The target is a DUF3874 domain-containing protein from Bacteroides, possibly one domain of it, and the binder is an antibody Fv, a paired heavy and light variable domain. Residues carrying the prefix H: or L: belong to the binder's heavy or light chain; all others named here are called target residues. Numbering runs sequentially along each chain shown, so it does not follow the usual antibody schemes.

Target sequence: MQKHNKAYYRQSLLEDVFHCCFRHPLETEKGIWLTTAEIFQVMRKFNSAALKEVSARQLGLKLSAMGYMAKHTSFGNRYYVFNLLAEKKEVSL

Starting design: VH: QVQLVQSGAEVKKPGSSVKVSCKASGGIFSNLGISWVRQAPGQGLEWMGRIILLLDTTNYAQKFQGRVTITADESTSTAYMELSSLRSEDTAVYYCASASPELGYPDSYLAIWGQGTMVTVSS VL: DIQMTQSPSSLSASVGDRVTITCRASQGISDFLAWYQQKPGKAPKLLIYDANNLLTGVPSRFSGSGSGTDFTFTISSLQPEDIATYYCQQLGRYSLTFGGGTKVEIK

Co-folded model of the target and the binder:
């Protein structure tokens, strides 16, 4: 079985973990501007095992491809995301 | 819109500790960076430190390193600043402050301020 | 930590005067600087961010300029409601530093 299948699996895991933590903000919502490193840090805390062989640069390419708004800021390029983890933490037993 | 409401004034003896609370409302608490800034009577502003829950980071000004502890409780949307080994020089108004949604990132400038908490240290 | 030297420490001016306040950083900080207004008994209010961007709702008579180490805050025509103390603040990755403040009074 070839390297392509592992690459597709890793890209699927990257996108899956990202969407557990973030999505596009709705027009009525207030998003947050985070660097790729910051987004990746949050994702690794959520599921480090799934991201073992994935980099923040790969995440940046994916965010651009998914159409996330970007801007230059004081500490690098940031992407405009909505934080899902606050909502999931609020729903606990 | 985000609002910050602080605990009431306190009078403390030298050598004791004080813990000031800052309750946030009107936003997603984990997206906030909460800074603590103090101002002694007739004096300027001093930044003490900042916590950002989403990033699990805390930073302190060199002057307060070792005496200040900044924490937060997500379940109550409340940040705390504890200052230990109090001296009369620590008499000040203590503010919590945060970036606004307009600026959009948690480590930005301080657009939203609590009302301040007067802490008086006297013997 | 970066030191911010703000001058003057106080000034008096007449209504309608142009007021200029300066801040100098101990090392280069690009344009990562803010200006705040504080009236007696009140929390500070952010006026200008990233050296020269007015926050929404701030009157156009306020302006900022500079980059690197030298920064200027200007009130083009002083109004009675502008009596306050003004602070600069540098934005660092791990720390923030305020200038010493400038008390502005009406003659």
């Amino acid at each position: 079985m070839q390297k392509h299948n592992k690459a597709y699996y890793r890209q699927s895991l990257l996108e899956d973990v990202f969407h557990c933590c973030f999505r596009h903000p709705l027009e009525t919502e207030k998003g947050i501007w985070l660097t790729t490193a910051e987004i990746f840090q949050v994702m690794r805390k959520f599921n480090s095992a799934a991201l073992k062989e994935v980099s923040a640069r790969q995440l940046g390419l994916k965010l651009s491809a998914m159409g996330y708004m970007a801007k230059h800021t004081s500490f690098g390029n940031r992407y405009y995301v909505f934080n899902l983890l606050a909502e999931k933490k609020e729903v606990s037993l | 819109q985000v609002q910050l409401v602080q605990s009431g004034a306190e009078v403390k003896k030298p050598g004791s500790s004080v813990k000031v609370s800052c309750k946030a409302s009107g936003g997603i608490f984990s997206n906030l960076g909460i800074s603590w800034v103090r101002q002694a009577p007739g004096q300027g502003l001093e930044w003490m430190g900042r916590i950002i829950l989403l990033l699990d980071t805390t930073n302190y000004a060199q002057k307060f390193q070792g005496r200040v502890t900044i924490t937060a409780d997500e379940s109550t949307s409340t940040a705390y600043m504890e200052l230990s080994s109090l001296r009369s020089e620590d008499t000040a108004v203590y503010y919590c402050a945060s970036a606004s949604p307009e600026l959009g990132y948690p480590d930005s400038y301080l657009a939203i301020w609590g009302q301040g908490t007067m802490v008086t240290v006297s013997s | 930590d970066i030191q911010m030297t703000q001058s003057p420490s106080s000034l008096s001016a007449s209504v309608g005067d142009r007021v200029t306040i300066t801040c100098r950083a101990s090392q280069g900080i690009s344009d990562f600087l803010a200006w705040y207004q504080q009236k007696p008994g009140k929390a500070p209010k952010l006026l200008i961010y990233d050296a020269n961007n007015l926050l929404t709702g701030v009157p156009s008579r306020f302006s900022g300029s500079g980059s690197g180490t030298d920064f200027t805050f200007t009130i083009s025509s002083l109004q009675p409601e502008d009596i306050a103390t003004y602070y600069c603040q540098q934005l660092g990755r791990y720390s923030l530093t305020f200038g010493g403040g400038t008390k502005v009074e009406i003659k």

The structures and effects described here come from computation, not from experiment, and real binding may differ.

In its modelled pose, the starting design lays mostly heavy chain on the target. In CDR-H1, H:I28 packs on target F82, while H:S30 and H:N31 hydrogen-bond to target N83. In CDR-H2, H:L54 sits on target L34 and V42, H:L55 lies against target E38, and H:D56 forms a salt bridge with target K45. In CDR-H3, H:Y105 packs on target W33 and R78, H:P106 on target I32 and L34, and H:D107 pairs with target R78. The light chain adds H:F32's counterpart in CDR-L1, L:F32, against target S74, and L:R93 against target F75. This design is the first parent sequence. The phenylalanine meant here is the light chain's alone; the heavy chain has a leucine at its own position 32.

## Trial 1: H:S30G/H:Y105M

Two mutations go in together, H:S30G in CDR-H1 and H:Y105M in CDR-H3. Computed binding drops sharply, and the parent sequence stands. H:S30 hydrogen-bonds to target N83, and H:Y105 packs on target W33 and R78. The model settles on no reliable pose for the variant, so its new contacts cannot be read. Glycine has no side chain to offer a hydrogen bond and methionine has no aromatic ring, which probably hurts, but the two effects cannot be separated.

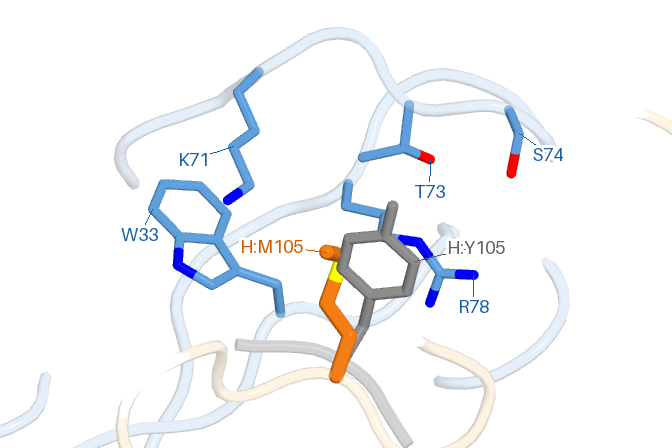
H:Y105M beside target residues W33, K71, T73, S74 and R78, with the old side chain in gray, the new one in orange and the target in blue. Each close-up shows one of several predicted models, with close polar atoms joined by dashes; the discussion ignores those that don't recur across predictions.

## Trial 2: H:L54F/H:T57G

Both mutations, H:L54F and H:T57G, fall in CDR-H2. Computed binding goes down, so the parent sequence is kept. H:L54 packs on target L34 and V42, a greasy patch, while H:T57 only grazes target Q41. The variant's placement is uncertain. Phenylalanine is still hydrophobic, so its larger size may be the difficulty, though the glycine could share the blame.

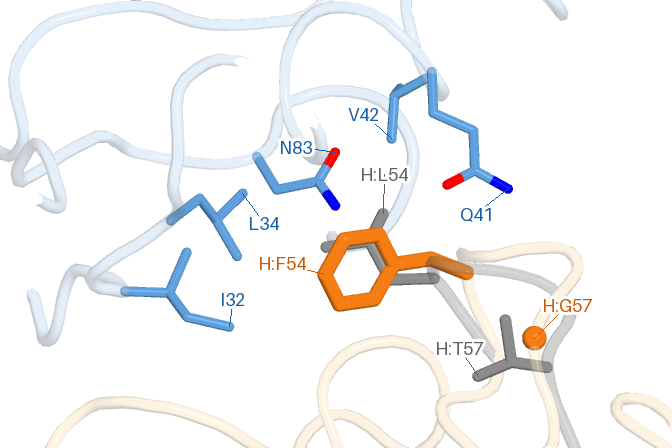
H:L54F and H:T57G near target residues I32, L34, Q41, V42 and N83.

## Trial 3: H:I28Y/H:D107V

This trial pairs H:I28Y in CDR-H1 with H:D107V in CDR-H3. The predicted effect is a steep loss, and the parent sequence remains in place. H:I28 packs on target F82. H:D107 makes a salt bridge with target R78, despite lying near the like-charged target E38. No trustworthy pose emerges for the variant. Valine carries no charge and cannot keep that salt bridge, a likely contributor, but the tyrosine's share is unknown.

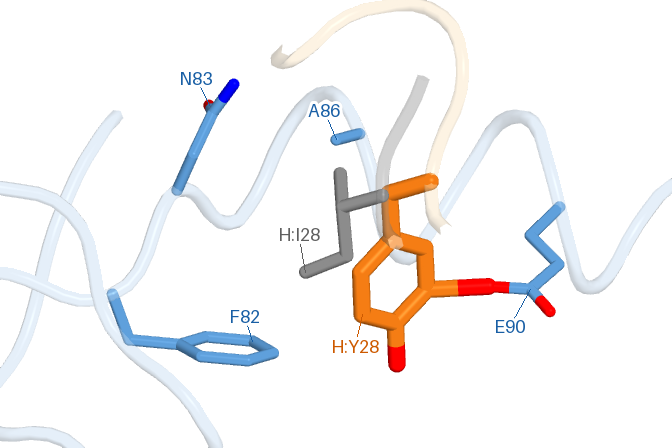
H:I28Y near target residues F82, N83, A86 and E90.

## Trial 4: H:L55R

A single mutation, H:L55R, changes CDR-H2. Computed binding falls a long way, leaving the parent sequence unchanged. H:L55 rests its side chain against target E38, and its backbone hydrogen-bonds to target Q41. Arginine's positive charge might be expected to suit E38, yet the prediction is poor and the variant's pose is unclear. The longer, charged side chain may simply not fit where leucine does.

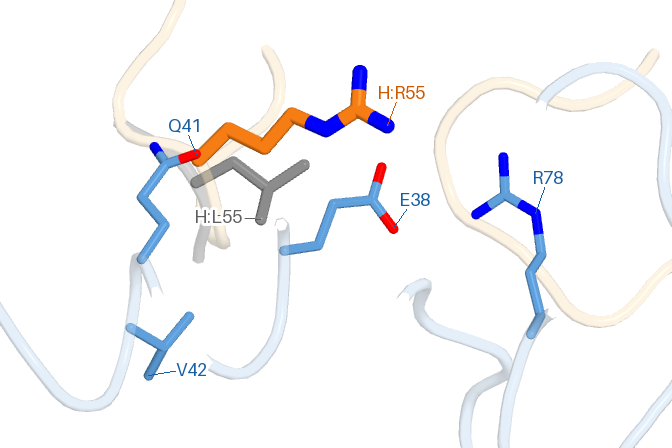
H:L55R laid onto the earlier design's pose, near target residues E38, Q41, V42 and R78.

## Trial 5: H:Y105F/L:R93L

H:Y105F in CDR-H3 is combined with L:R93L in CDR-L3. Computed binding declines, and the parent sequence carries on. H:Y105 packs on target W33 and R78, and L:R93 packs on target F75. Once again the model gives no dependable view of the new contacts. Phenylalanine keeps the ring but loses the hydroxyl, while leucine loses arginine's charge; either loss of polarity may matter, and the pair does not say which.

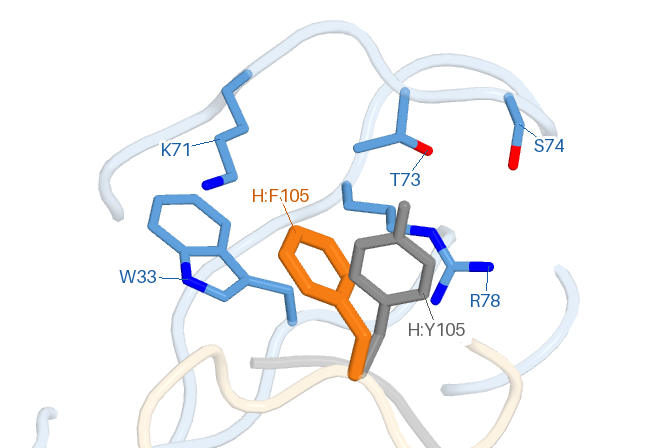
H:Y105F near target residues W33, K71, T73, S74 and R78.

## Trial 6: L:F32M

One mutation, L:F32M, alters CDR-L1. Computed binding goes up, and the variant becomes the parent sequence. L:F32 packs on target S74 alone; L:M32 reaches both S74 and the neighboring target F75. Methionine's slim, flexible, hydrophobic side chain probably suits this loop, where it can touch the aromatic F75 as well.

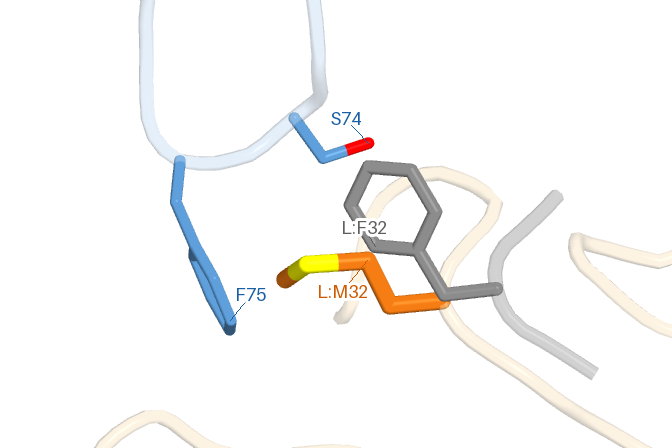
L:F32M near target residues S74 and F75.

## Trial 7: H:L55Q/H:G104L

H:L55Q in CDR-H2 joins H:G104L in CDR-H3. The result is a large predicted loss, so the parent sequence holds. H:L55 packs on target E38 and hydrogen-bonds through its backbone to target Q41, while H:G104 shares a backbone-to-backbone hydrogen bond with target W33. The variant's contacts cannot be resolved. Leucine's added bulk at 104 may disturb a close backbone contact, but glutamine at 55 could also be responsible.

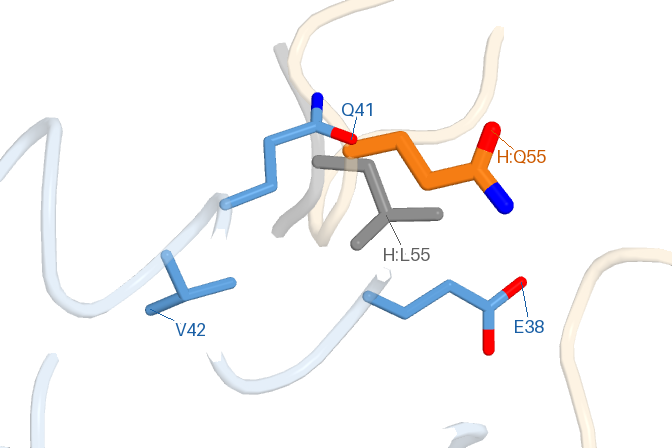
H:L55Q laid onto the earlier design's pose, near target residues E38, Q41 and V42.

## Trial 8: L:M32F/L:G92S

L:M32F restores the starting residue in CDR-L1, and L:G92S alters CDR-L3. Computed binding goes down; the parent sequence keeps L:M32. That methionine packs on target S74 and F75, whereas L:F32 now packs on target T73 and S74. L:S92, like the glycine before it, makes only marginal contact. The modelled pose also shifts, and H:I28 loses target F82. Losing the F75 contact fits the decline, although the serine is not ruled out.

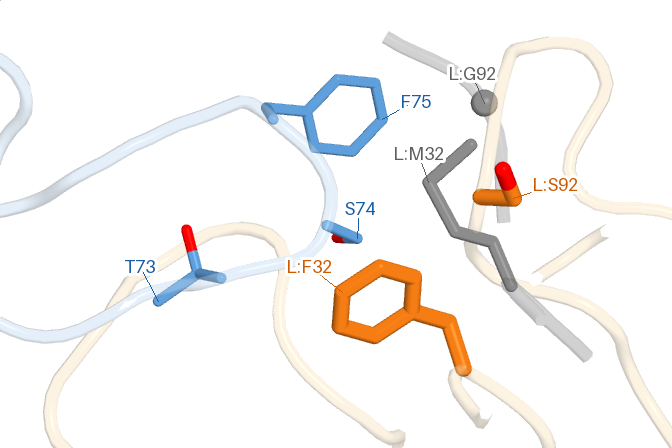
L:M32F and L:G92S near target residues T73, S74 and F75.

## Trial 9: L:L96A

The mutation is L:L96A, in CDR-L3. Computed binding is essentially unchanged, and the parent sequence is retained. Neither leucine nor alanine has a lasting contact with the target, which agrees with the flat result. H:I28 does lose its packing on target F82 here, without a visible penalty, a hint that this contact may count for little.

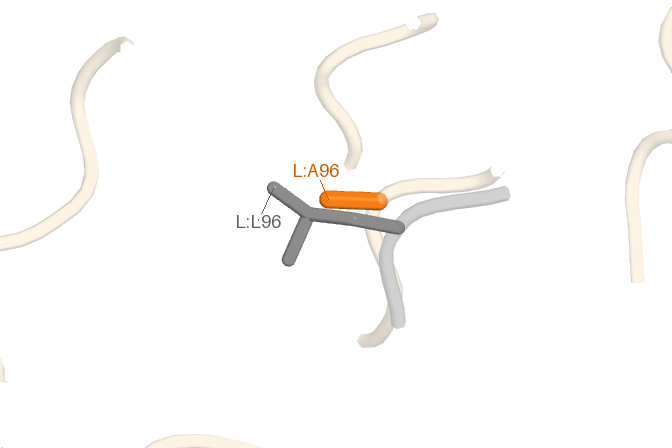
L:L96A, with no target residue close enough to be drawn.

## Trial 10: H:I28T/H:L53Y

H:I28T in CDR-H1 and H:L53Y in CDR-H2 are made together. Computed binding rises strongly, and the double mutant is the new parent sequence. H:I28 packs on target F82; H:T28 has just a faint contact with target E90. Residue 53 has no steady target contact before or after. Elsewhere, H:E102 gains a salt bridge with target K30, while H:P106 gives up target I32. The new charge pairing may help, but the gain cannot be assigned to either mutation.

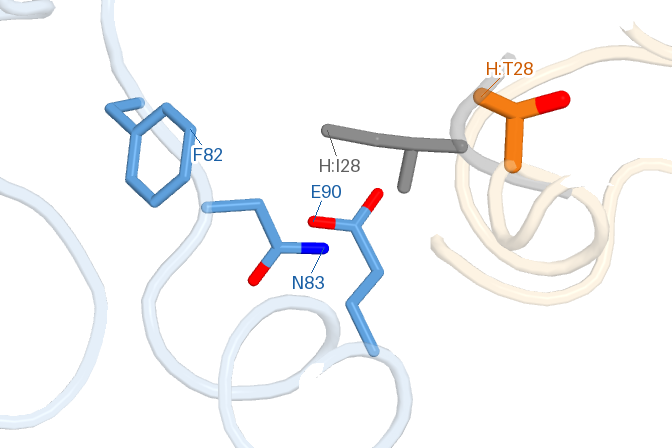
H:I28T near target residues F82, N83 and E90.

## Trial 11: H:T57Y/H:Y105I

This pair is H:T57Y in CDR-H2 and H:Y105I in CDR-H3. Computed binding plunges, and the parent sequence is untouched. H:T57 scarcely meets target Q41, but H:Y105 packs on target W33 and R78 and now hydrogen-bonds to target K71. No reliable pose shows what replaces these contacts. Isoleucine has neither ring nor hydroxyl, a plausible cause, with the bulky tyrosine at 57 as another.

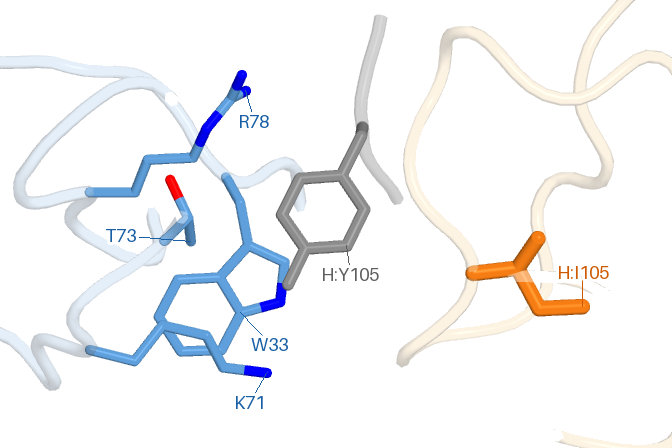
H:Y105I laid onto the earlier design's pose, near target residues W33, K71, T73 and R78.

## Trial 12: H:L103F/L:I29Y

H:L103F in CDR-H3 comes with L:I29Y in CDR-L1. Computed binding improves, and both mutations pass into the parent sequence. Residue H:103 touches target W33 only lightly in either form, and residue L:29 has no steady contact in either. The contacts therefore do not explain the gain, nor show which mutation brings it.

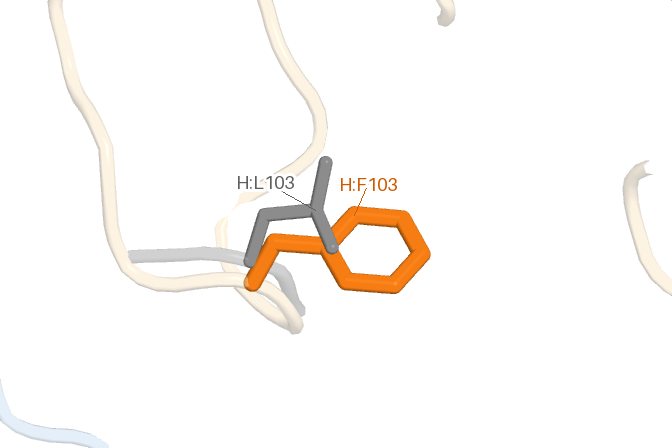
H:L103F, with no target residue close enough to be drawn.

## Trial 13: H:P106V

H:P106V is a lone mutation in CDR-H3. Computed binding goes down, and the parent sequence keeps its proline. H:P106 makes only light contact with target W33 and L34, while H:V106 packs on L34 and H:Y105 gains packing on target K71. These added contacts do not account for the loss. Proline is the more rigid residue, so a change in the loop's preferred shape is one possibility.

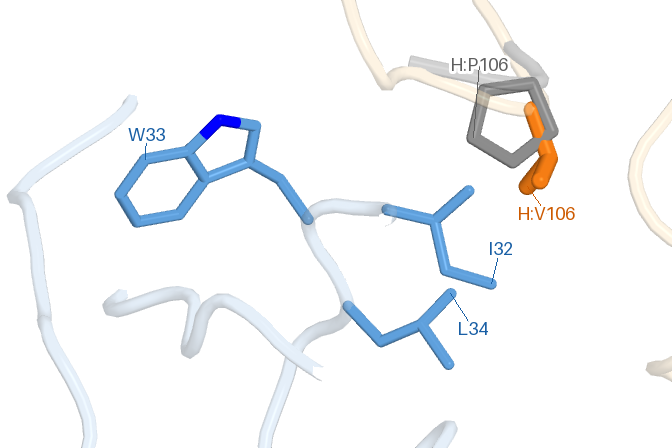
H:P106V near target residues I32, W33 and L34.

## Trial 14: H:L54Y

Here H:L54Y changes CDR-H2 by itself. Computed binding drops heavily, and the parent sequence survives intact. H:L54 packs on target V42 and N83; H:Y54 moves to target A86 as the whole pose shifts. H:P106 picks up target L34, but H:S30 loses its hydrogen bond to N83. Tyrosine is larger and more polar than leucine, and probably sits poorly in this hydrophobic spot.

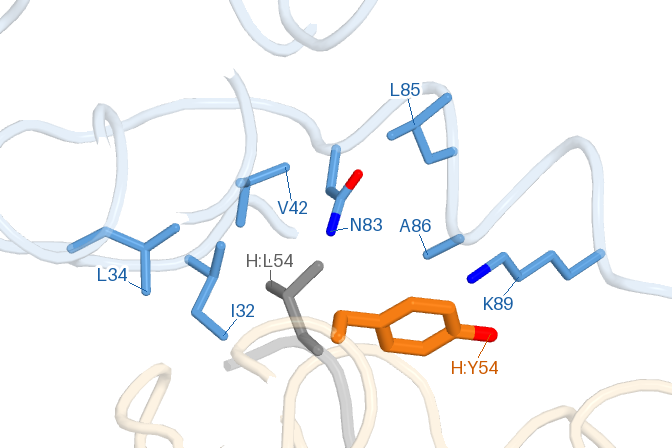
H:L54Y near target residues I32, L34, V42, N83, L85, A86 and K89.

## Trial 15: H:L54F

H:L54F is now made without a companion. Computed binding again falls far, so H:L54 stays in the parent sequence. H:L54 packs on target V42 and N83, while H:F54 covers target I32, L34 and V42. Despite that wider hydrophobic contact, H:S30 loses its hydrogen bond to N83. The ring's extra bulk may cost more than its packing returns.

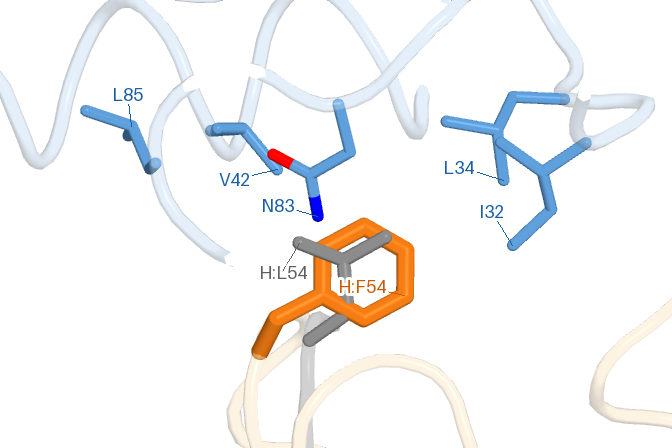
H:L54F near target residues I32, L34, V42, N83 and L85.

## Trial 16: H:T58I/H:F103L

H:T58I in CDR-H2 accompanies H:F103L, which restores the starting residue in CDR-H3. Computed binding barely moves, and the parent sequence stays. Residue H:58 has no steady target contact in either form, and residue H:103 only brushes target W33 in both. Such slight contact fits the flat outcome, though opposing effects could cancel.

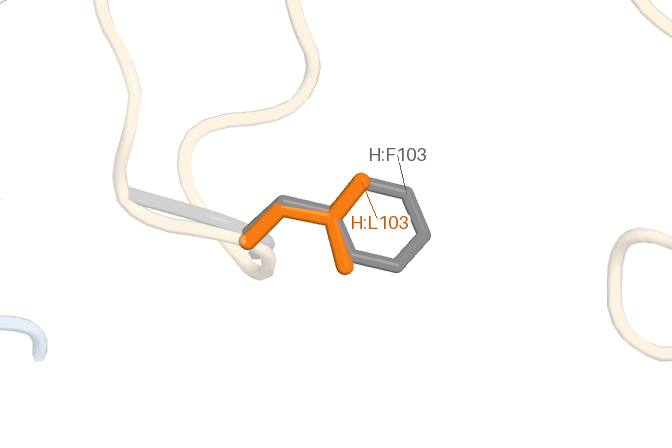
H:F103L, with no target residue close enough to be drawn.

## The final design

The best design overall is the parent sequence that came out of trial 12. It carries H:I28T, H:L53Y, H:L103F, L:I29Y and L:F32M, and its computed binding is far above that of the starting design.

Final design: VH: QVQLVQSGAEVKKPGSSVKVSCKASGGTFSNLGISWVRQAPGQGLEWMGRIIYLLDTTNYAQKFQGRVTITADESTSTAYMELSSLRSEDTAVYYCASASPEFGYPDSYLAIWGQGTMVTVSS VL: DIQMTQSPSSLSASVGDRVTITCRASQGYSDMLAWYQQKPGKAPKLLIYDANNLLTGVPSRFSGSGSGTDFTFTISSLQPEDIATYYCQQLGRYSLTFGGGTKVEIK

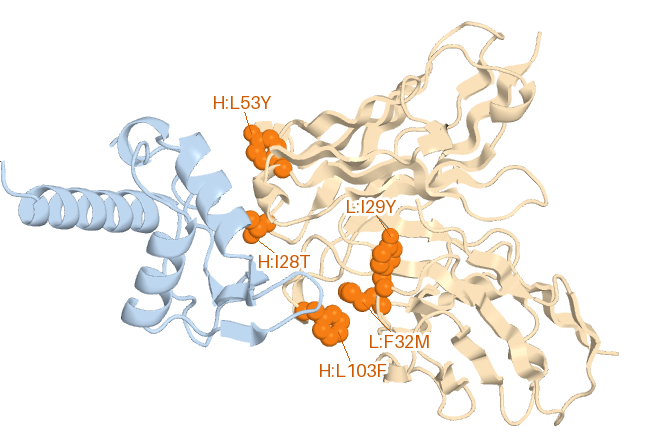
The whole final complex, with the target in pale blue, the binder in pale orange and the side chains that differ from the start as orange spheres.

## What this target wants from a binder

The predictions favor a heavy chain that joins a hydrophobic contact to well-placed polar and charged ones. At H:54, beside target V42 and N83, they favor leucine: phenylalanine and tyrosine each fail alone, even when phenylalanine covers more surface. At H:55, leucine against target E38 is preferred to arginine; glutamine also does badly, but only alongside another mutation.

At H:105, tyrosine offers a ring for target W33 and R78 and a hydrogen bond to target K71. Methionine, phenylalanine and isoleucine all accompany losses, though always with a second mutation. The target's positive charges suit acidic partners: H:D56 for K45, H:E102 for K30 and H:D107 for R78. Only H:D107 is tested, and not alone. H:S30 and H:N31 hydrogen-bond to target N83, and keeping small polar residues there is sensible, if unproven. H:G104 is best left alone, and proline is favored over valine at H:106.

On the light chain, methionine at L:32 is favored over phenylalanine beside target S74 and F75. L:R93 also packs on F75, but its importance is not isolated. Positions with little or no target contact can still accompany gains, as at H:53, H:103 and L:29, for reasons the contacts leave open. What the predictions advise against is bulk at H:54, a positive charge at H:55, and the assumption that more contact always means better binding.